Target, an Mce-related cell entry family protein from Streptomycetaceae: MNANPFNLRVIEEFRANGGAVGGEFAGTPLLLLTTRGARSGELRTTPLVYLPDADGRPHVFALNGGAPVAPAWYHNLRAHPESLRVELGGDAFPARAVEVTDPAEYEELWRRQTAAEPKFAAFRERAGRAIPVVRLERRG

Starting nanobody binder, numbered sequentially along its chain: QLQLVESGGGLVQAGGSMRLSCAASGTGYSGVDGWHRQAPGKQRELVAKIDDDGQYYDDSVKGRFTISRDNTKNTVYLQMNSLKVEDTAVYYCAAYNEILQEPSYWGQGTQVTVSS

Backbone model:
């Protein structure tokens, strides 16, 4: 089993506390995204910081901490878009991914994320690539 | 905070092999681990990256280098085979916190020198 033990502890706390995780995550909006591995085909659950829009729909940034490559969950999402599941608060639902492609909407989401978490501007610069912004919507 | 310590560098002949280790310690270890290198006069470049579902390699090392992780030891390895003089660089391990999307954490680096 190659699962990151830190992620496993966060997932356990998230689920036990209706989506709340303390410590360094206190006050941070988190969701759990389950994807099917692009390489393995196995389901993987990743806790992620999200930005809600005005309608409460969560957005996740494929930023990977400023790394020059996209995170695995984004590659998995692209490979198996039909296999997405989101846990948010105490709710769990199948999801579909909508990549934000409209330039005005994309930059507005970045503006809002950077206002909430100023370090995202530095991450964006360091990454040296276009960063996908993905809206996760309830399917069905 | 998270601390990263590289080891295993040194001098090796072209065609040889070497294994680098990166031990992670401290609170908050998480994310995807990677190896970067910086040759003299060049920018630091990503060499290899590992996450829960797979590995990614720069084209210049694909087929020769293998990244692996031992989560019981919080250690990431870079196995380097068929080494070339152009692999000469300071090698840095990095930790990414995918959850918080925080900045990369870097070790101090270990020198790898490949002689002809």
């Amino acid at each position: 089993m190659n699962a990151n033990p830190f992620n496993l502890r966060v997932i356990e706390e998230f689920r036990a506390n209706g989506g709340a995780v303390g410590g360094e995550f206190a006050g941070t909006p988190l969701l759990l995204l389950t994807t099917r591995g692009a390489r393995s085909g196995e389901l993987r659950t990743t806790p992620l910081v999200y930005l809600p829009d005005a309608d409460g729909r969560p957005h996740v940034f494929a930023l990977n901490g400023g790394a020059p490559v996209a995170p695995a969950w984004y590659h998995n999402l692209r490979a198996h878009p039909e296999s997405l599941r989101v846990e948010l608060g105490g709710d769990a639902f199948p999801a579909r991914a909508v990549e934000v492609t409209d330039p005005a909407e994309y930059e507005e989401l970045w503006r809002r994320q950077t206002a909430a978490e100023p370090k995202f501007a530095a991450f964006r610069e360091r990454a040296g690539r276009a960063i996908p912004v993905v809206r996760l919507e309830r399917r069905g | 905070q998270l601390q990263l310590v590289e080891s295993g560098g040194g001098l090796v002949q072209a065609g040889g092999s070497m294994r680098l280790s990166c031990a992670a310690s401290g609170t908050g270890y998480s994310g995807v681990d990677g190896w970067h290198r910086q040759a003299p006069g060049k920018q630091r470049e990503l060499v290899a990256k590992i996450d829960d579902d797979g590995q990614y390699y720069d084209d210049s090392v694909k087929g020769r280098f293998t990244i692996s992780r031992d989560n019981t030891k919080n250690t990431v390895y870079l196995q380097m085979n068929s080494l070339k003089v152009e692999d000469t660089a300071v090698y840095y391990c990095a930790a990414y916190n995918e959850i918080l999307q925080e900045p990369s954490y870097w070790g101090q680096g270990t020198q790898v020198t490949v002689s002809s």

All structures and binding outcomes were computed predictions, not measurements.

## Candidate 1: I99G and L100N

For the I99G/L100N variant, predicted affinity fell sharply relative to the starting design, which served as the first template. In the binder's CDR3, I99 had nestled against target F6, N7, V10, F25 and P47, and L100 against target E24 and F25. The candidate could not be placed reliably. Lost hydrophobic packing was a likely cause, although the swaps were not tested separately.

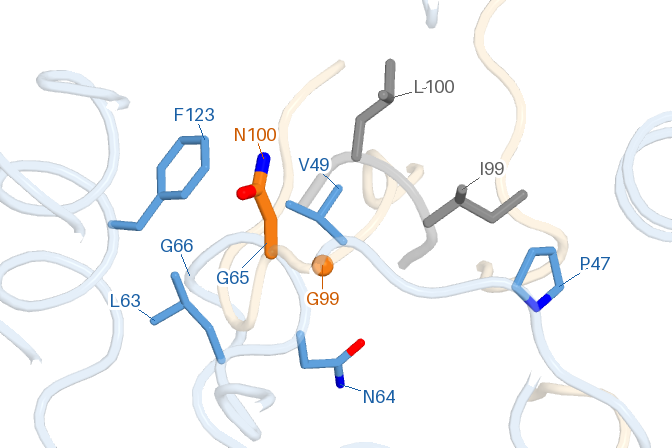
I99G and L100N overlaid on the template's pose, with old side chains gray, new ones orange, and target residues including P47, V49 and L63 blue. In every panel, a dashed line is a polar contact in that particular model; the text follows the consensus of the predictions, so the two can differ.

## Candidate 2: E102D

With E102D, the binder was predicted to bind about as strongly as the template. The shorter CDR3 acid kept the salt bridge to target K119 and added contact with target F123, while the backbone of binder S30 gained a hydrogen bond to target N4. The swap was not retained.

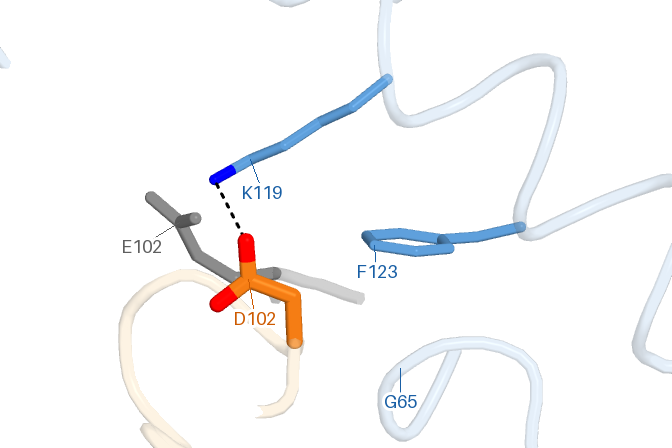
E102D beside target G65, K119 and F123.

## Candidate 3: S104E

Modeling suggested that, upon S104E, the binder roughly retained its affinity. Neither serine nor glutamate at this CDR3 position made lasting contact with the target, which probably explained why the added charge mattered little. The template was unchanged.

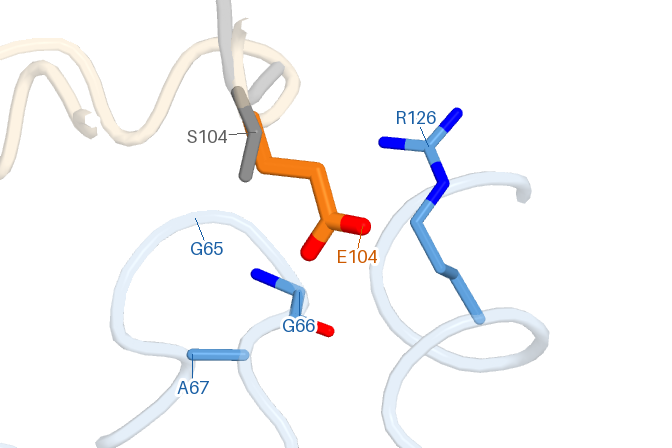
S104E with target G65, G66, A67 and R126.

## Candidate 4: G28L and D53T

The binder with G28L and D53T underperformed the template in the predictions. G28, in CDR1, had made no persistent contact, whereas D53, in CDR2, had rested on target G37 and hydrogen-bonded to target S40 and the A38 and R39 backbone. No dependable binding mode emerged. Threonine may have served that loop poorly, but an effect of G28L could not be excluded, and both swaps were dropped.

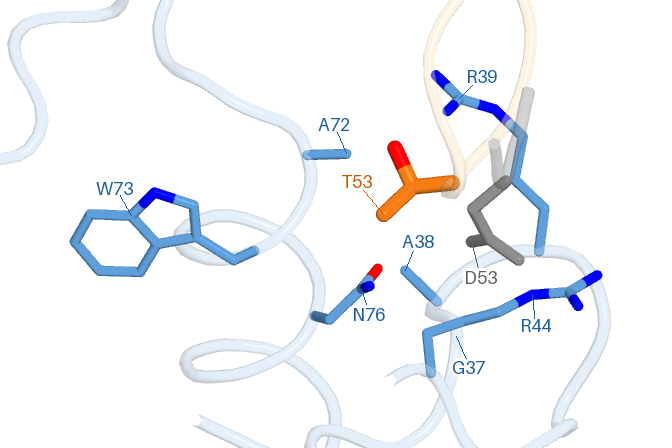
D53T overlaid on the template's pose, with target G37, A38, R39 and R44.

## Candidate 5: E98Q

Predicted binding was diminished by E98Q. This CDR3 glutamate had only grazed target T46, L48, N64, P71 and W73, yet its neutral counterpart left the binder's placement uncertain. Such light contacts did not explain the loss. The template kept E98.

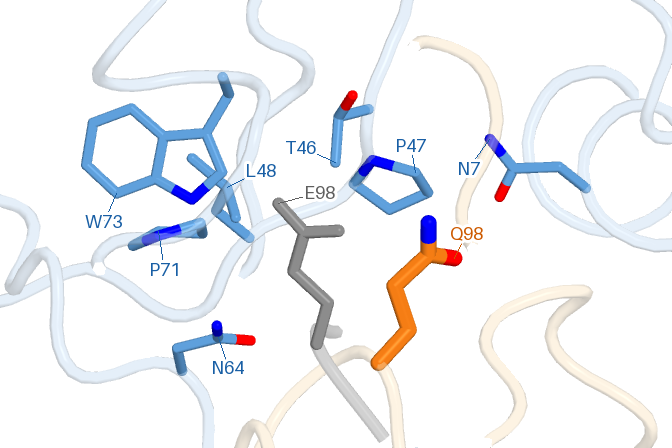
E98Q with target T46, L48, N64, P71 and W73.

## Candidate 6: G54Y

Carrying G54Y, the binder was predicted to bind better than the template. The CDR2 glycine had only brushed target R39, whereas tyrosine lay against A72 and H75 in a target helix. The binder also shifted: its D51 gained a hydrogen bond to the target A72 backbone, while its D53 lost contact with target G37 and hydrogen bonds to A38 and S40. The ring's new packing appeared to outweigh these losses. This candidate became the template.

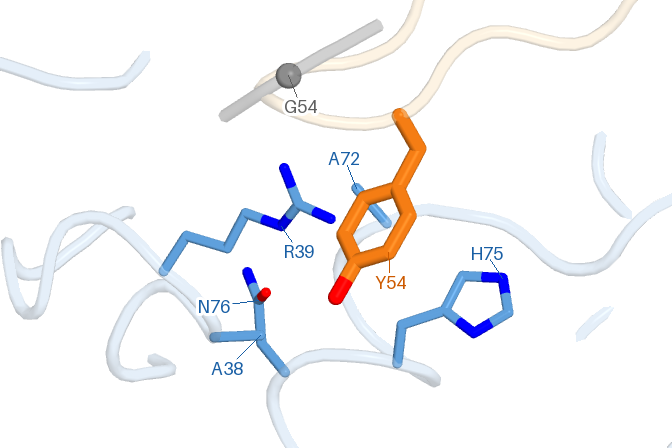
G54Y with target R39, A72, H75 and N76.

## Candidate 7: L100R

For the L100R variant, computed affinity rose. Arginine preserved leucine's packing against target F25 and added a hydrogen bond to the target E24 backbone and a salt bridge to target E117. Its aliphatic stem and charged tip seemed well suited to an aromatic site bordered by acids. Binder D53 and I99 also gained hydrogen bonds to the target backbone at S40 and V49, respectively. L100R joined G54Y in the template.

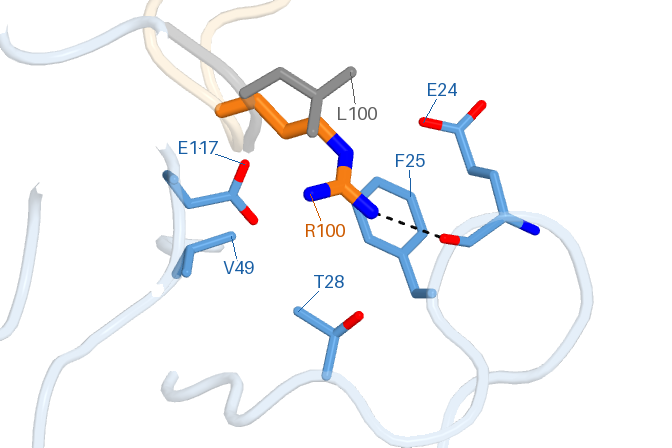
L100R with target E24, F25, V49 and E117.

## Candidate 8: I99W and Q101A

With I99W and Q101A, the binder was predicted to bind far more weakly than the template. Tryptophan touched target F6, F25 and V49, but lacked isoleucine's contacts with V10, P47 and L48 and its backbone pairing with V49. Alanine gave up glutamine's hydrogen bonds to the target backbone at F61, L63, N64 and G65, instead touching L63 and F123 and pairing with G66. Binder D53 also lost hold of target R39. Excess bulk, the missing amide or both could have been responsible, and neither swap was kept.

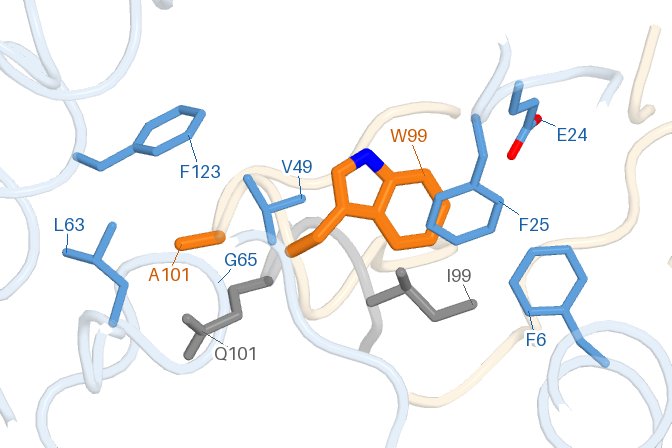
I99W and Q101A with target F6, F25, V49, L63 and F123.

## Candidate 9: E102D

Modeling suggested that, upon E102D in the G54Y/L100R template, the binder lost affinity. Aspartate still formed a salt bridge with target K119 but no longer reached target F123, and binder D53 stopped packing against target R39. Because the same swap had been neutral earlier, its effect appeared to depend on the surrounding design. The template was unchanged.

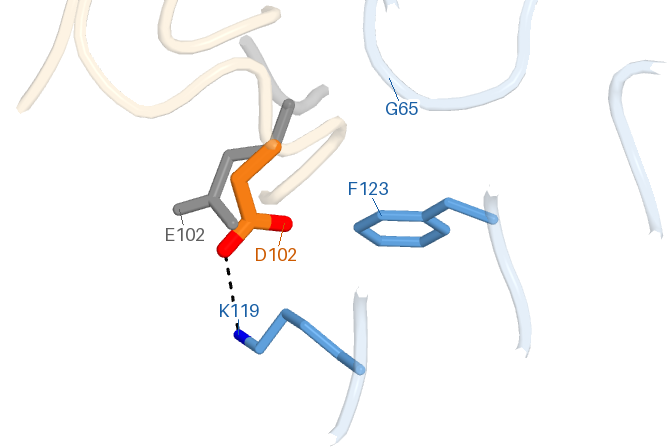
E102D with target G65, K119 and F123.

## Candidate 10: Y54E

The Y54E binder underperformed the template in modeled binding. Tyrosine's packing against target H75 disappeared, and glutamate only skimmed target A38 and R39. Neighboring binder D53 also lost its hydrogen bonds to the target R39 and S40 backbone. The ring therefore seemed useful for covering the helix and perhaps for positioning CDR2, and Y54 stayed.

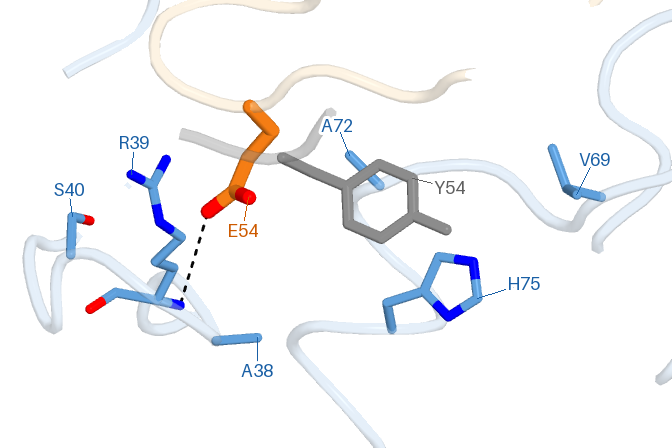
Y54E with target A38, R39, S40 and H75.

## Candidate 11: E98H

Predicted binding was essentially unaffected by E98H. In this template, E98 had hydrogen-bonded to target N7, formed a salt bridge with R44 and leaned on T46. Histidine made only glancing contact with target P47 and L48. Binder D53 picked up a salt bridge to target R44 while losing its bond to the R39 backbone, an exchange that may have compensated. The swap was not adopted.

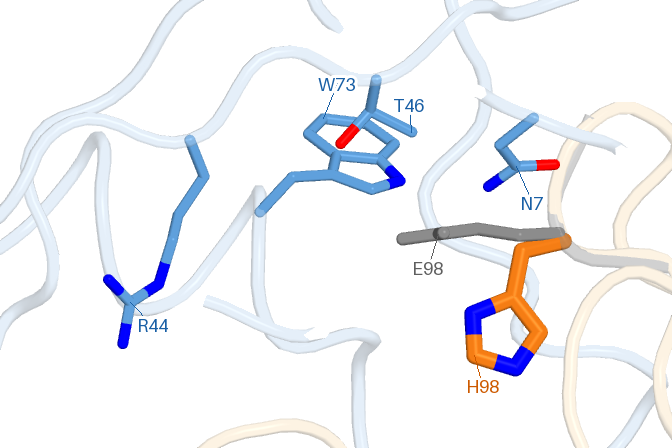
E98H with target N7, R44, T46 and W73.

## Candidate 12: D53R

Carrying D53R, the binder was expected to bind worse than the template. Aspartate had packed against target R39 and S40, hydrogen-bonding to their backbone and the S40 side chain. Arginine traded this network for a salt bridge to target E42. The loop probably needed a hydrogen-bond acceptor, which the arginine side chain could not supply. D53 remained.

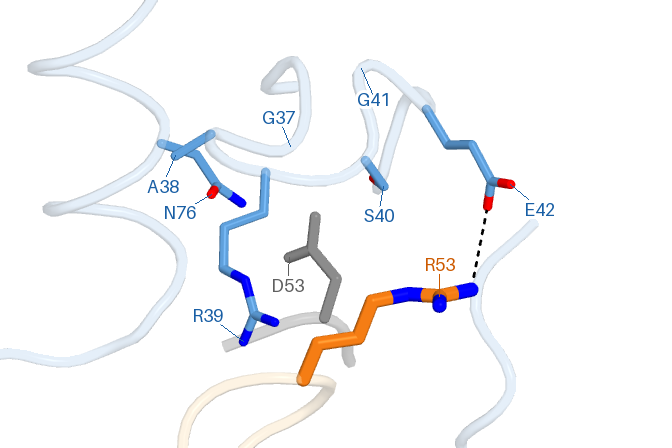
D53R with target R39, S40 and E42.

## Candidate 13: E98V

For the E98V variant, predicted affinity stayed about level. Valine lost the hydrogen bond to target N7 and the salt bridge to R44, and lay only loosely near N7, T46 and L48. No compensating contact appeared, suggesting that glutamate's polar interactions contributed little net benefit. The template was unchanged.

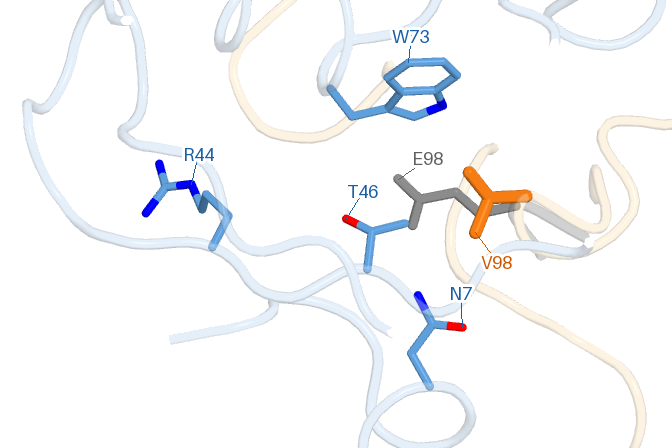
E98V with target N7, R44, T46 and W73.

## Candidate 14: D53E and E102D

Computed binding was enhanced by D53E together with E102D. Glutamate at binder position 53 kept the hydrogen bonds to target R39 and S40, added one to the A38 backbone and packed against G37. Binder D102 held the salt bridge to target K119 and touched F123. Elsewhere, binder K49 met target A67, and binder Y54 hydrogen-bonded to target N76.

E102D alone had been unfavorable on this same template, so the gain was most plausibly due to D53E, whose extra methylene may have carried the carboxylate further into the loop. Both swaps entered the template.

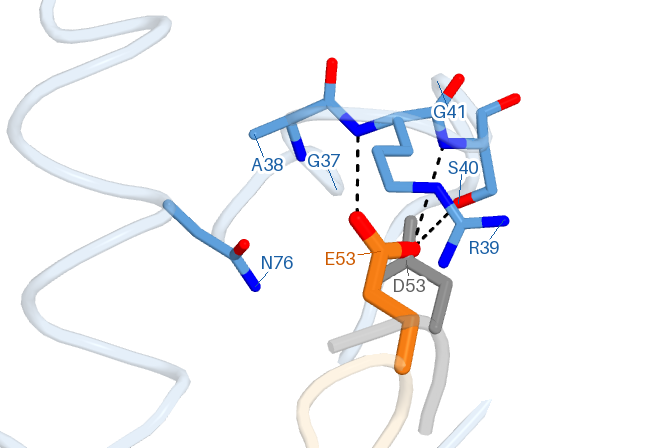
D53E with target G37, A38, R39 and S40.

## Candidate 15: S30G

Modeling suggested that, upon S30G, the binder kept about the same affinity. The CDR1 serine had made marginal contact with target N4, and glycine was similarly peripheral to target N4 and F6. The hydroxyl appeared dispensable, but the swap was not carried forward.

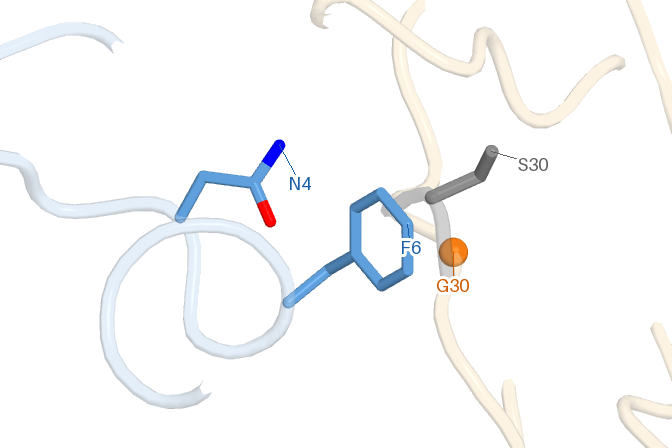
S30G with target N4 and F6.

## Candidate 16: E53W

The E53W binder fell far short of the template in the predictions. Tryptophan lay against target A38, R39 and H75 and hydrogen-bonded to N76, but all of glutamate's hydrogen bonds to the A38–S40 loop vanished. Binder D51 lost its salt bridge to target R44, and both binder D51 and Y54 came away from target A72. The bulky ring probably displaced CDR2, and new contacts, including binder N97 with target E24, did not make up for this. E53 was kept.

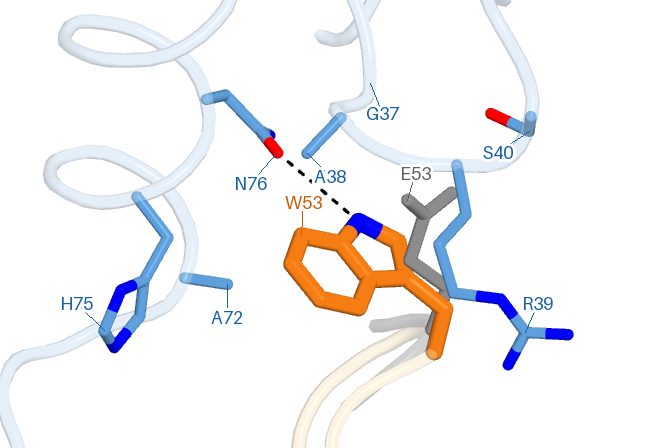
E53W with target A38, R39, S40, H75 and N76.

## The resulting design

Candidate 14 was the best overall, carrying D53E, G54Y, L100R and E102D. It was predicted to bind far better than the starting design, although confidence in its modeled interface was moderate.

Final binder: QLQLVESGGGLVQAGGSMRLSCAASGTGYSGVDGWHRQAPGKQRELVAKIDDEYQYYDDSVKGRFTISRDNTKNTVYLQMNSLKVEDTAVYYCAAYNEIRQDPSYWGQGTQVTVSS

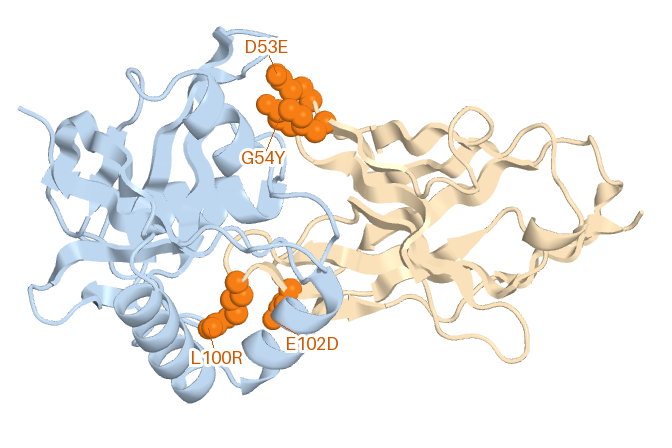
The final complex, with the target pale blue, the binder pale orange and side chains that differ from the start as orange spheres.

## What the predictions favored

The modeled interface rested mainly on CDR2 and CDR3. In CDR2, the predictions favored an acidic hydrogen-bond acceptor at binder position 53, preferably glutamate, facing the target G37–S40 loop. Beside it, they favored tyrosine at 54 against target A72, H75 and N76. Binder D51 and D52 paired with target R44 but were never varied.

In CDR3, they favored arginine at 100, spanning target E24, F25 and E117. They also supported keeping isoleucine at 99 in the hydrophobic patch around target F6, V10 and F25, and glutamine at 101 along the target F61–G65 backbone, although these positions were changed only in paired swaps. Either acid at 102 bridged to target K119, with no evidence that aspartate was better.

Binder positions 30, 98 and 104 offered no predicted gain from the swaps tried. The changes to avoid were arginine or tryptophan at 53, glutamate at 54, E98Q on the starting design, and the pairs G28L/D53T, I99G/L100N and I99W/Q101A.